Mutating an antibody Fv against a YopX family protein

The target is a YopX family protein from Brevibacillus, possibly a single domain of it: MLEIKFQLWDEIRKQMWTWEQLIALESNTGRKQFLYQAIVGPPKKRILRIYTGLKDRNGMEIYEGDIVPLVGLPITPEEIKAVVVYDTTKGRFLLSPVNCYLQNAGSGSWTGFDLQQAKFGKGVIGNIYENPDLLQVGGK

The starting binder has a heavy chain (HC) and a light chain (LC), each numbered sequentially: VH: EVQLVQSGAEVKKPGESLKISCKASGYDLTSLEIGWVRQMPGKGLEWMGIIMIEYGLARYSPSFQGQVTISADKSISTAYLQWSSLKASDTAMYYCARRMEKKRALAYWGQGTLVTVSS VL: DIQMTQSPSSLSASVGDRVTITCQASQDIRKDVNWYQQKPGKAPKLLIYDSTKLQTGVPSRFSGSGSGTDFTLTISSLQPEDIATYYCQQSWDTDQYTFGQGTKVEIK

Modelled complex:
């Protein structure tokens, strides 16, 4: 059974709310419907990040928008960075290398590797909201 | 300027293997994706699949999945289209084309490789 | 997958005529449609990308329009060098592009 969890990125405050913080907030009577409004309201100010159901090798839960390293690729021996995306045309999460992620923006699909590849690297290194600098295509 | 140069025409018999190539040259090949398009005699264009050269990440149209192999050699910026056992129905013109970065359109095309399969 | 239904399959027109070719997608693909020209014995050439944007070096008599499911390529004043087959193509699904069946344009 898919475990249903979210994180929320507050674009105005530049603040990430963990699932635990969101649950604690919803238990407070002064914060009723916070998650509801994040779900049905305008997405550009509050962005929900869906839990993929997969943990990395360090036990860190992997969410949509996370940045993970990929290793052991057939013709790419060096470690690369990839973004966790949900592809509606495939009905699943993918690990899109940063250059593919940037190239596919605005389309109906993503180019990427199977989510399970996230288990072979050192785990989550950041996300596109808190760590936009990680979206720089590697130096050389 | 970007160029795609394909290998020459091929005449083959059914059951033979074949590997044709598409070499990219020019500037900024770091995000190179090469697609393959079939055009049977007198027919329209058919999408076969595409490969991200840097990572060897190939994706296929359902009609061609398991029928061909798309591969790459990133050291020479070359994509390949390969058959393990040709059929007469594989007789066609095969184009490679490069996806334009951020536009997803196929802005650059190879000259085509004619493959003829007859007994 | 996304079907692209192109119409007409062929047409004949006089030099100077306005020519319209249509393409219908089986689902909403926003503006992710591209148009190609293929002259006999030659590789296809990109004319229009993202439904409306003219590729570098393409004459301004070519234009594209549409969003969602219905798309149009227009040649405002047909010229002899425009004899070709024209294809629409969706790029919404980047792993599985689809082409329309083509429209052959001839001069009468």
């Amino acid at each position: 059974m898919l475990e249903i969890k979210f994180q929320l990125w507050d674009e105005i405050r530049k603040q990430m709310w963990t699932w635990e913080q969101l649950i604690a907030l919803e238990s407070n009577t002064g914060r009723k419907q916070f998650l509801y409004q994040a779900i049905v309201g305008p997405p550009k100010k509050r962005i929900l990040r869906i839990y993929t159901g997969l943990k990395d090798r360090n036990g860190m839960e992997i969410y949509e928008g996370d940045i993970v390293p990929l290793v052991g690729l057939p013709i790419t021996p060096e470690e690369i960075k990839a973004v966790v995306v949900y592809d509606t045309t495939k009905g699943r999460f993918l690990l899109s290398p940063v250059n593919c992620y940037l190239q596919n923006a605005g389309s109906g699909s993503w180019t990427g590797f199977d989510l399970q590849q996230a288990k072979f690297g050192k785990g989550v290194i950041g996300n596109i909201y808190e760590n936009p600098d990680l979206l720089q295509v590697g130096g050389k | 300027e970007v160029q795609l140069v394909q290998s020459g025409a091929e005449v083959k018999k059914p059951g033979e293997s074949l590997k044709i190539s598409c070499k990219a040259s020019g500037y900024d090949l770091t995000s190179l994706e090469i697609g393959w398009v079939r055009q049977m005699p007198g027919k329209g264009l058919e999408w076969m699949g595409i490969i991200m050269i840097e990572y060897g990440l190939a994706r296929y149209s359902p009609s061609f999945q398991g029928q061909v192999t798309i591969s790459a050699d990133k050291s020479i910026s070359t994509a390949y289209l390969q058959w393990s056992s040709l059929k007469a129905s594989d007789t066609a013109m095969y184009y490679c084309a490069r996806r334009m970065e951020k536009k997803r359109a196929l802005a650059y095309w190879g000259q085509g490789t004619l493959v003829t399969v007859s007994s | 997958d996304i079907q692209m239904t192109q119409s007409p399959s062929s047409l004949s027109a006089s030099v100077g005529d306005r020519v319209t070719i249509t393409c219908q997608a089986s689902q909403d693909i926003r503006k992710d449609v591209n148009w190609y020209q293929q002259k006999p014995g030659k590789a296809p050439k990109l004319l229009i990308y993202d439904s409306t944007k003219l590729q570098t070096g393409v004459p301004s008599r070519f234009s594209g329009s549409g969003s969602g499911t219905d798309f149009t390529l227009t040649i405002s004043s047909l010229q002899p060098e425009d004899i070709a087959t024209y294809y629409c193509q969706q790029s919404w699904d980047t792993d599985q592009y689809t082409f329309g069946q083509g429209t052959k344009v001839e001069i009468k």

All structures here are modeled, so every effect on binding is a prediction rather than a measurement.

In this binder, HC S31E/Y55G/L57P is predicted to reduce binding sharply. The variant has no reliable pose, so we can only ask what was removed. HC S31 merely grazes the target, but in CDR-H2, HC Y55 lies against target T76, I80, P97, N99 and F113 and hydrogen-bonds to N99, while HC L57 covers target G112 and F113. Glycine leaves this largely nonpolar patch bare, and proline constrains the loop, either of which could explain the loss. The starting design remains the reference, the best so far.

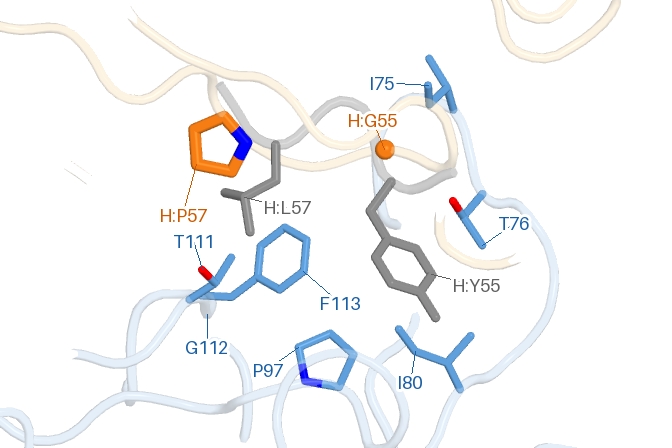
HC Y55G/L57P laid onto the earlier pose near target I80, P97 and F113, with old side chains gray, new ones orange and target residues blue. Dashes in these pictures mark polar contacts in a single prediction; the discussion ignores those that don't recur across predictions.

After HC E33D/Y55F, the binder is expected to hold the target far more loosely than the reference does. Again no pose is trustworthy. Phenylalanine keeps the ring of HC Y55 but lacks its hydroxyl, so the hydrogen bond to target N99 may matter. However, HC E33, which brushes target T111, is shortened at the same time and could share the blame. Neither mutation is kept.

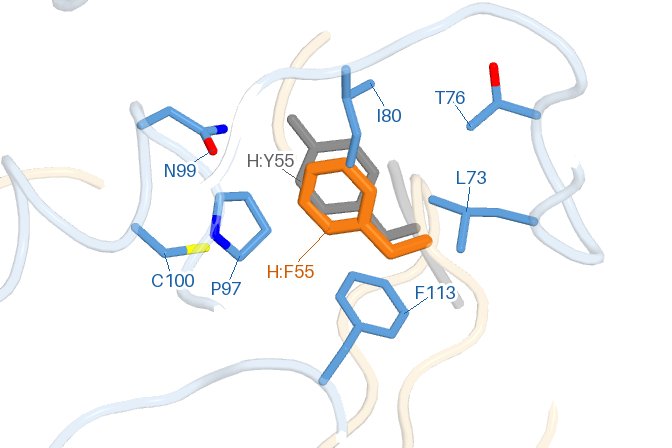
HC Y55F beside target I80, P97, N99 and F113.

When HC G56S/LC D32H/LC W92Y is applied, contact with the target should strengthen. HC S56 rests on target I75, which glycine hardly reached, and LC H32 meets target S107 where aspartate had no steady partner. In CDR-L3, LC Y92 gives up tryptophan's contacts with target G108, lying instead against T89 and S107 and making a backbone hydrogen bond to S107. Elsewhere, HC E101 engages target N104 and A105, while HC E54 and Y55 lose target T76. A closer fit around S107 may help, though no single mutation can be credited. All three enter the reference.

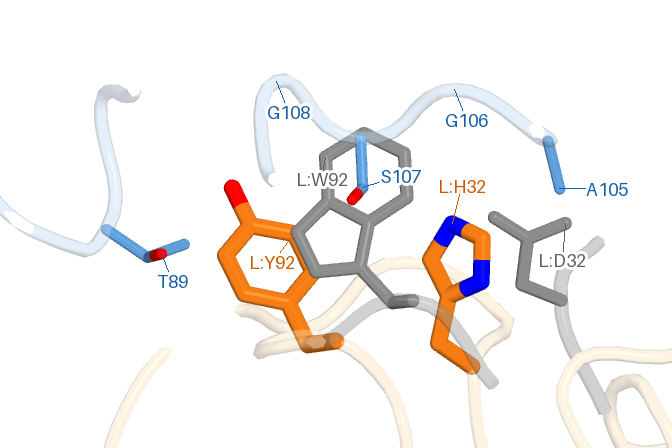
LC W92Y/D32H near target T89, S107 and G108.

The sequence containing HC R59K/HC E101N/LC D95E is predicted to bind more loosely. HC K59 trades arginine's hydrogen bond to target T111 for one to the G112 backbone. The shorter HC N101 still touches target Q103 but loses N104 and A105. LC E95 preserves the salt bridge to target K90 and adds contacts with T111 and G112, while LC H32 and Y92 both leave target S107. The losses plausibly outweigh the gains, and the reference stands.

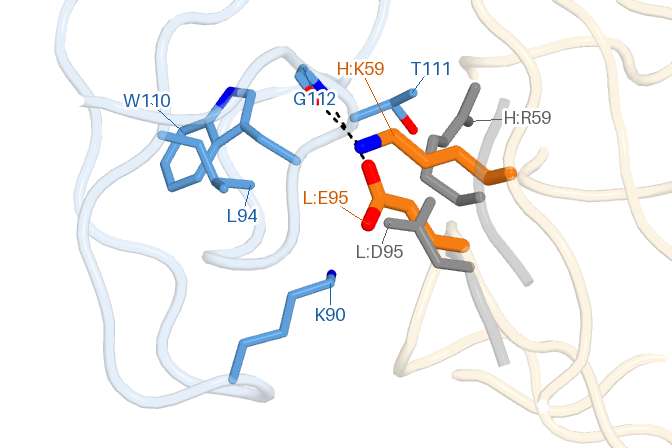
LC D95E and HC R59K near target K90, T111 and G112.

Once HC M52T/LC Y92L/LC D93N is introduced, the binder is expected to bind about as before. HC T52 only skims target C100, where methionine sat firmly. LC L92 keeps target T89 but loses S107, and neutral LC N93 forfeits aspartate's salt bridge to target K90. HC Y55 picks up C100 and HC R104 picks up S107, which may compensate. These positions seem to have some latitude, but the mutations are not kept.

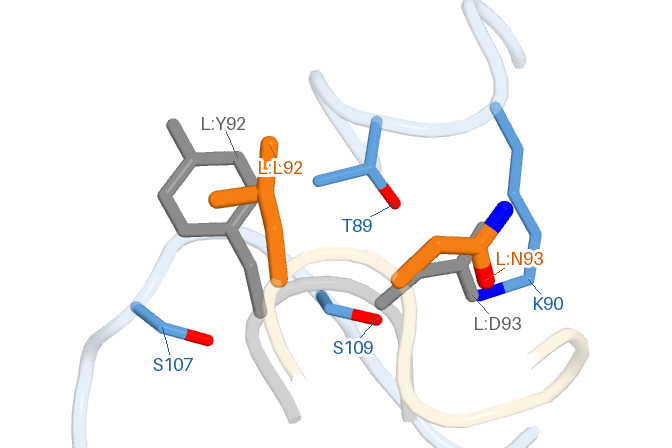
LC Y92L/D93N near target T89, K90 and S107.

With HC Y55V/E101Y, the modeled hold on the target loosens greatly. No dependable pose emerges. Valine is nonpolar, but probably too short to span target I80, P97 and F113, and its side chain cannot hydrogen-bond to N99. HC E101Y also replaces the glutamate that bonded to target N104 and A105, and its effect cannot be separated out. The reference is unchanged.

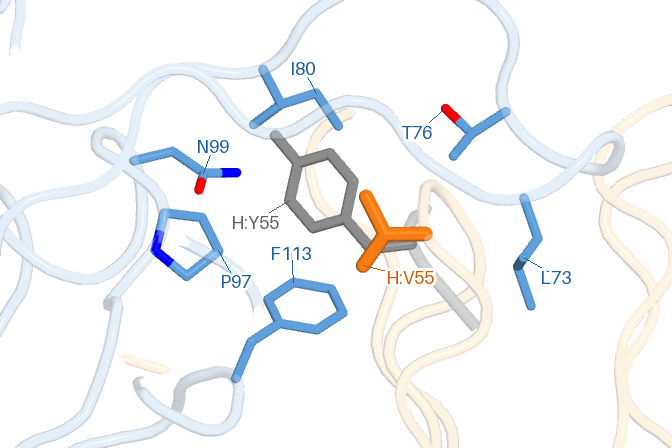
HC Y55V beside target I80, P97, N99 and F113.

In this binder, HC E54R/Y55H is predicted to cut binding severely. Both original residues hydrogen-bond to target N99, and without them the model finds no convincing pose. Arginine reverses the charge at HC 54, while histidine offers a smaller, more polar ring to a greasy patch. Four different replacements of HC Y55 have now fared badly, a suggestive pattern even though each came with other mutations. This pair is dropped.

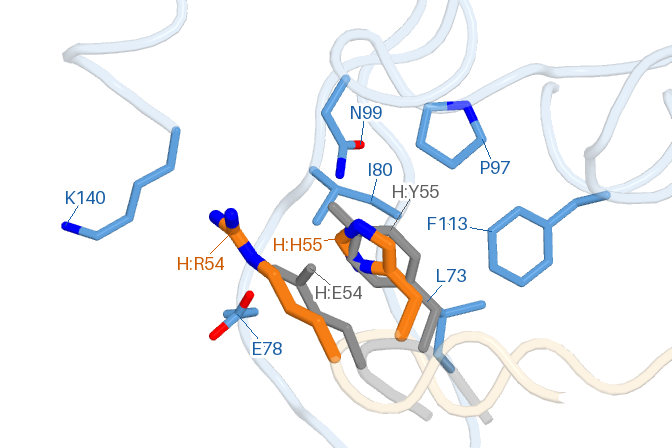
HC Y55H/E54R near target I80, P97, N99 and F113.

After HC M52H/E101F, the binder is expected to hold on more tightly than the reference does. HC H52 sits on target T111, whereas methionine sat on C100. In CDR-H3, HC F101 gives up glutamate's hydrogen bonds and lies against target N104 and S107. HC E33 takes over from HC R99 in bonding to target T111, HC R104 switches from the target S109 backbone to that of S107, and HC E54 loses its bond to target N99. A ring can cover polar side chains usefully, which may be happening here. If so, the earlier loss with HC Y55V/E101Y may owe more to the valine. Both mutations join the reference.

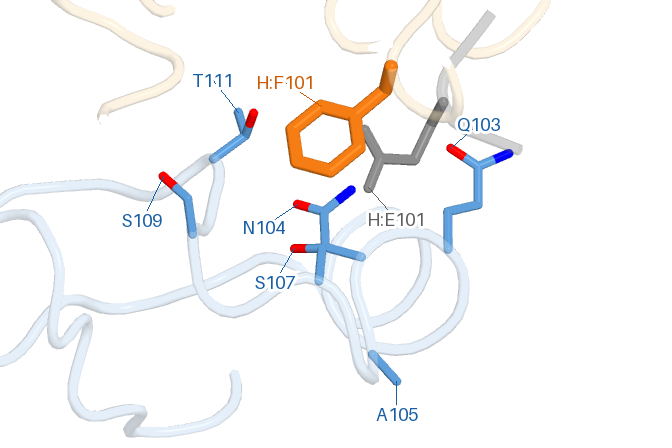
HC E101F near target Q103, N104 and S107.

When HC R59P/LC Y92R is applied, contact with the target should weaken drastically. HC P59 touches target T111 but cannot reproduce arginine's hydrogen bond. LC R92 leaves target T89 and bonds to the backbone of A105 and G106. The whole pose shifts, with HC E33 losing target T111 and HC F101 losing target N104. The new bonds apparently do not repay the disturbance, and the reference stays.

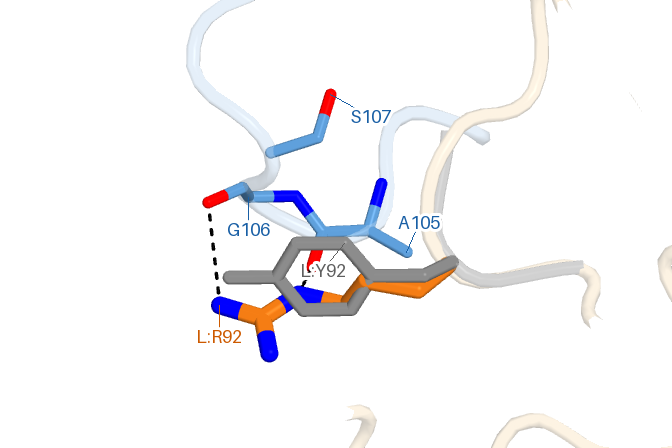
LC Y92R near target A105, G106 and S107, with the old binder laid onto the new pose.

The sequence containing HC S31A/L57I/K102L is predicted to bind much more loosely. There is no credible pose to inspect. Alanine removes the hydrogen bond that HC S31 now makes to target Q103, whereas HC K102 only grazed that residue. Isoleucine matches HC L57 in size but branches nearer the backbone, which may spoil the fit over target G112 and F113. None of the three is kept.

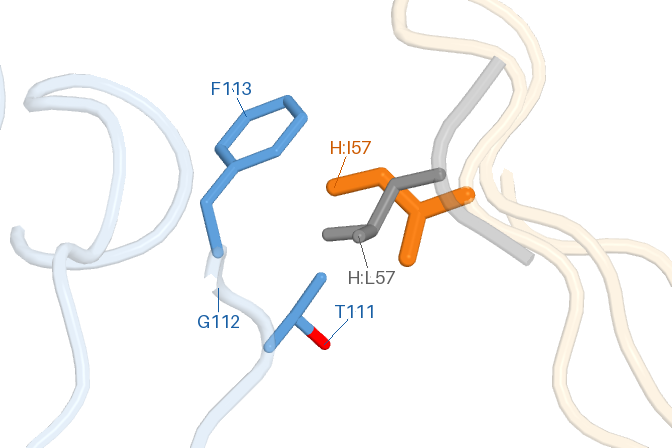
HC L57I beside target T111, G112 and F113.

Once HC R59I/R104K is introduced, the binder is expected to bind far less tightly. Its pose is again uncertain. HC R59 was bonded to target T111, and HC R104 to the target S107 backbone. Isoleucine has no side-chain donor, and lysine keeps the charge but lacks arginine's broad, flat array of donors. Either loss could loosen the grip on this loop, and the reference is retained.

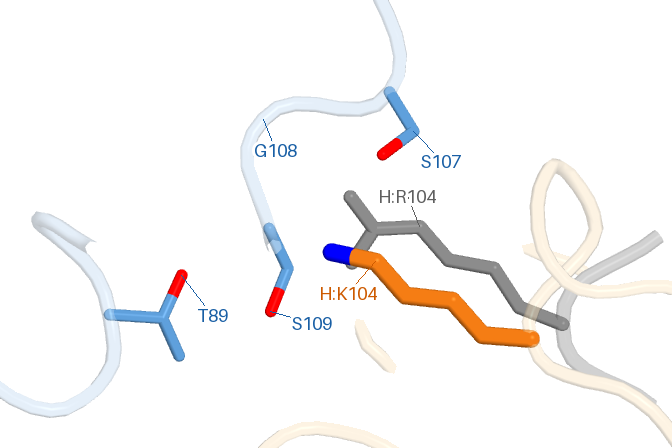
HC R104K near target S107, G108 and S109.

With HC L57V/LC Y92Q, the predicted hold on the target loosens considerably. HC V57 still meets target F113 but no longer reaches G112. LC Q92 replaces tyrosine's packing against target T89 with a backbone hydrogen bond. These changes look modest for so large a drop, although every replacement of HC L57, each made alongside other mutations, has gone badly. Both are discarded.

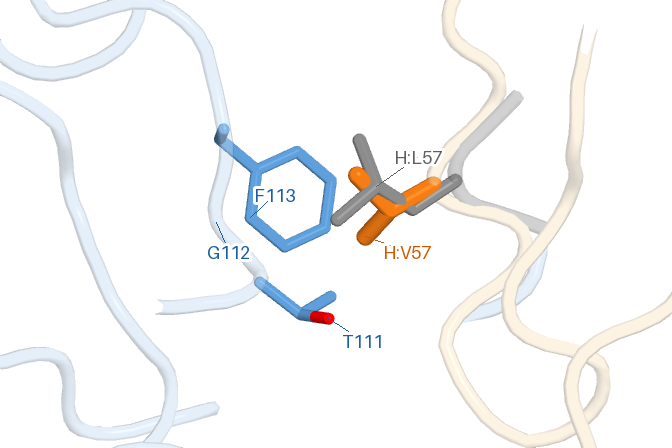
HC L57V beside target T111, G112 and F113.

In this binder, HC E33F/R104K is predicted to reduce binding steeply. The model cannot place the variant with confidence. Phenylalanine removes the hydrogen bond from HC E33 to target T111 and adds bulk, while lysine again replaces the arginine bonded to the target S107 backbone. Two poor results cast suspicion on HC R104K without isolating it. The reference stays as it is.

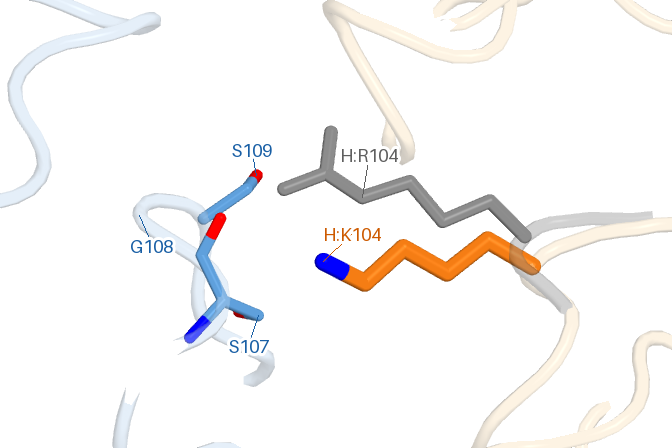
HC R104K laid onto the earlier pose near target S107, G108 and S109.

After HC S31N/LC R30K, the binder is expected to hold the target more tightly than the reference does. In CDR-H1, HC N31 exchanges serine's hydrogen bond to target Q103 for one to the N99 backbone, and it nestles against both residues. HC F101 also gains contact with target Q103. LC 30 has no steady target contact before or after, so asparagine's extra reach along the helix is the likelier cause, though it was not tested alone. Both mutations are kept.

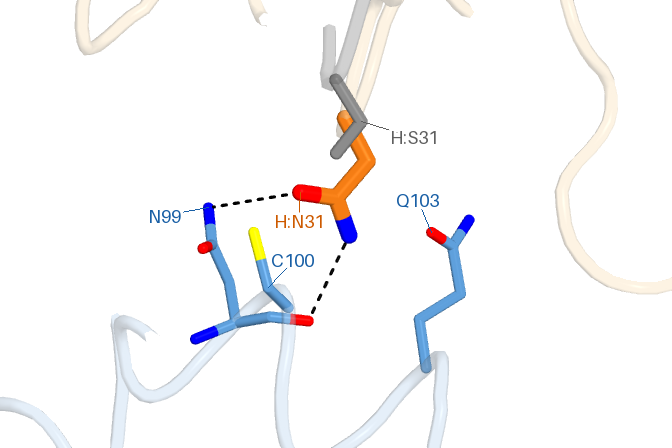
HC S31N beside target N99, C100 and Q103.

This variant is the best overall, with a confidently modeled interface and far better predicted binding than the start. It carries HC S31N/M52H/G56S/E101F and LC R30K/D32H/W92Y: VH: EVQLVQSGAEVKKPGESLKISCKASGYDLTNLEIGWVRQMPGKGLEWMGIIHIEYSLARYSPSFQGQVTISADKSISTAYLQWSSLKASDTAMYYCARRMFKKRALAYWGQGTLVTVSS VL: DIQMTQSPSSLSASVGDRVTITCQASQDIKKHVNWYQQKPGKAPKLLIYDSTKLQTGVPSRFSGSGSGTDFTLTISSLQPEDIATYYCQQSYDTDQYTFGQGTKVEIK

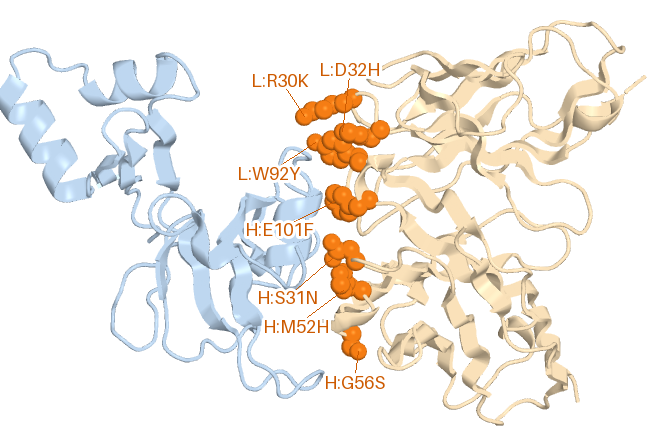
The whole final complex, with the target pale blue, the binder pale orange and side chains that differ from the start as orange spheres.

Because mutations always came in groups, the preferences at each position are inferences. The predictions favor a nonpolar core in CDR-H2, with tyrosine at HC 55 covering target I80, P97, C100 and F113 while bonding to N99, and leucine at HC 57 over target T111 to F113. Along the target helix from N99 to N104, they favor asparagine at HC 31, glutamate at HC 54 and phenylalanine at HC 101.

The target loop from S107 to T111 appears to want hydrogen-bonding partners: HC E33 and R59 for T111, HC R104 for S107 and LC T94 for S109, with HC H52 resting on T111 and C100. Target K90 pairs with acidic side chains at LC 93 and 95, though the first seems dispensable, and target T89 suits tyrosine or possibly leucine at LC 92. The predictions argue against replacing HC Y55, L57, E33, R59 or R104, even with close chemical relatives, and against putting arginine or glutamine at LC 92.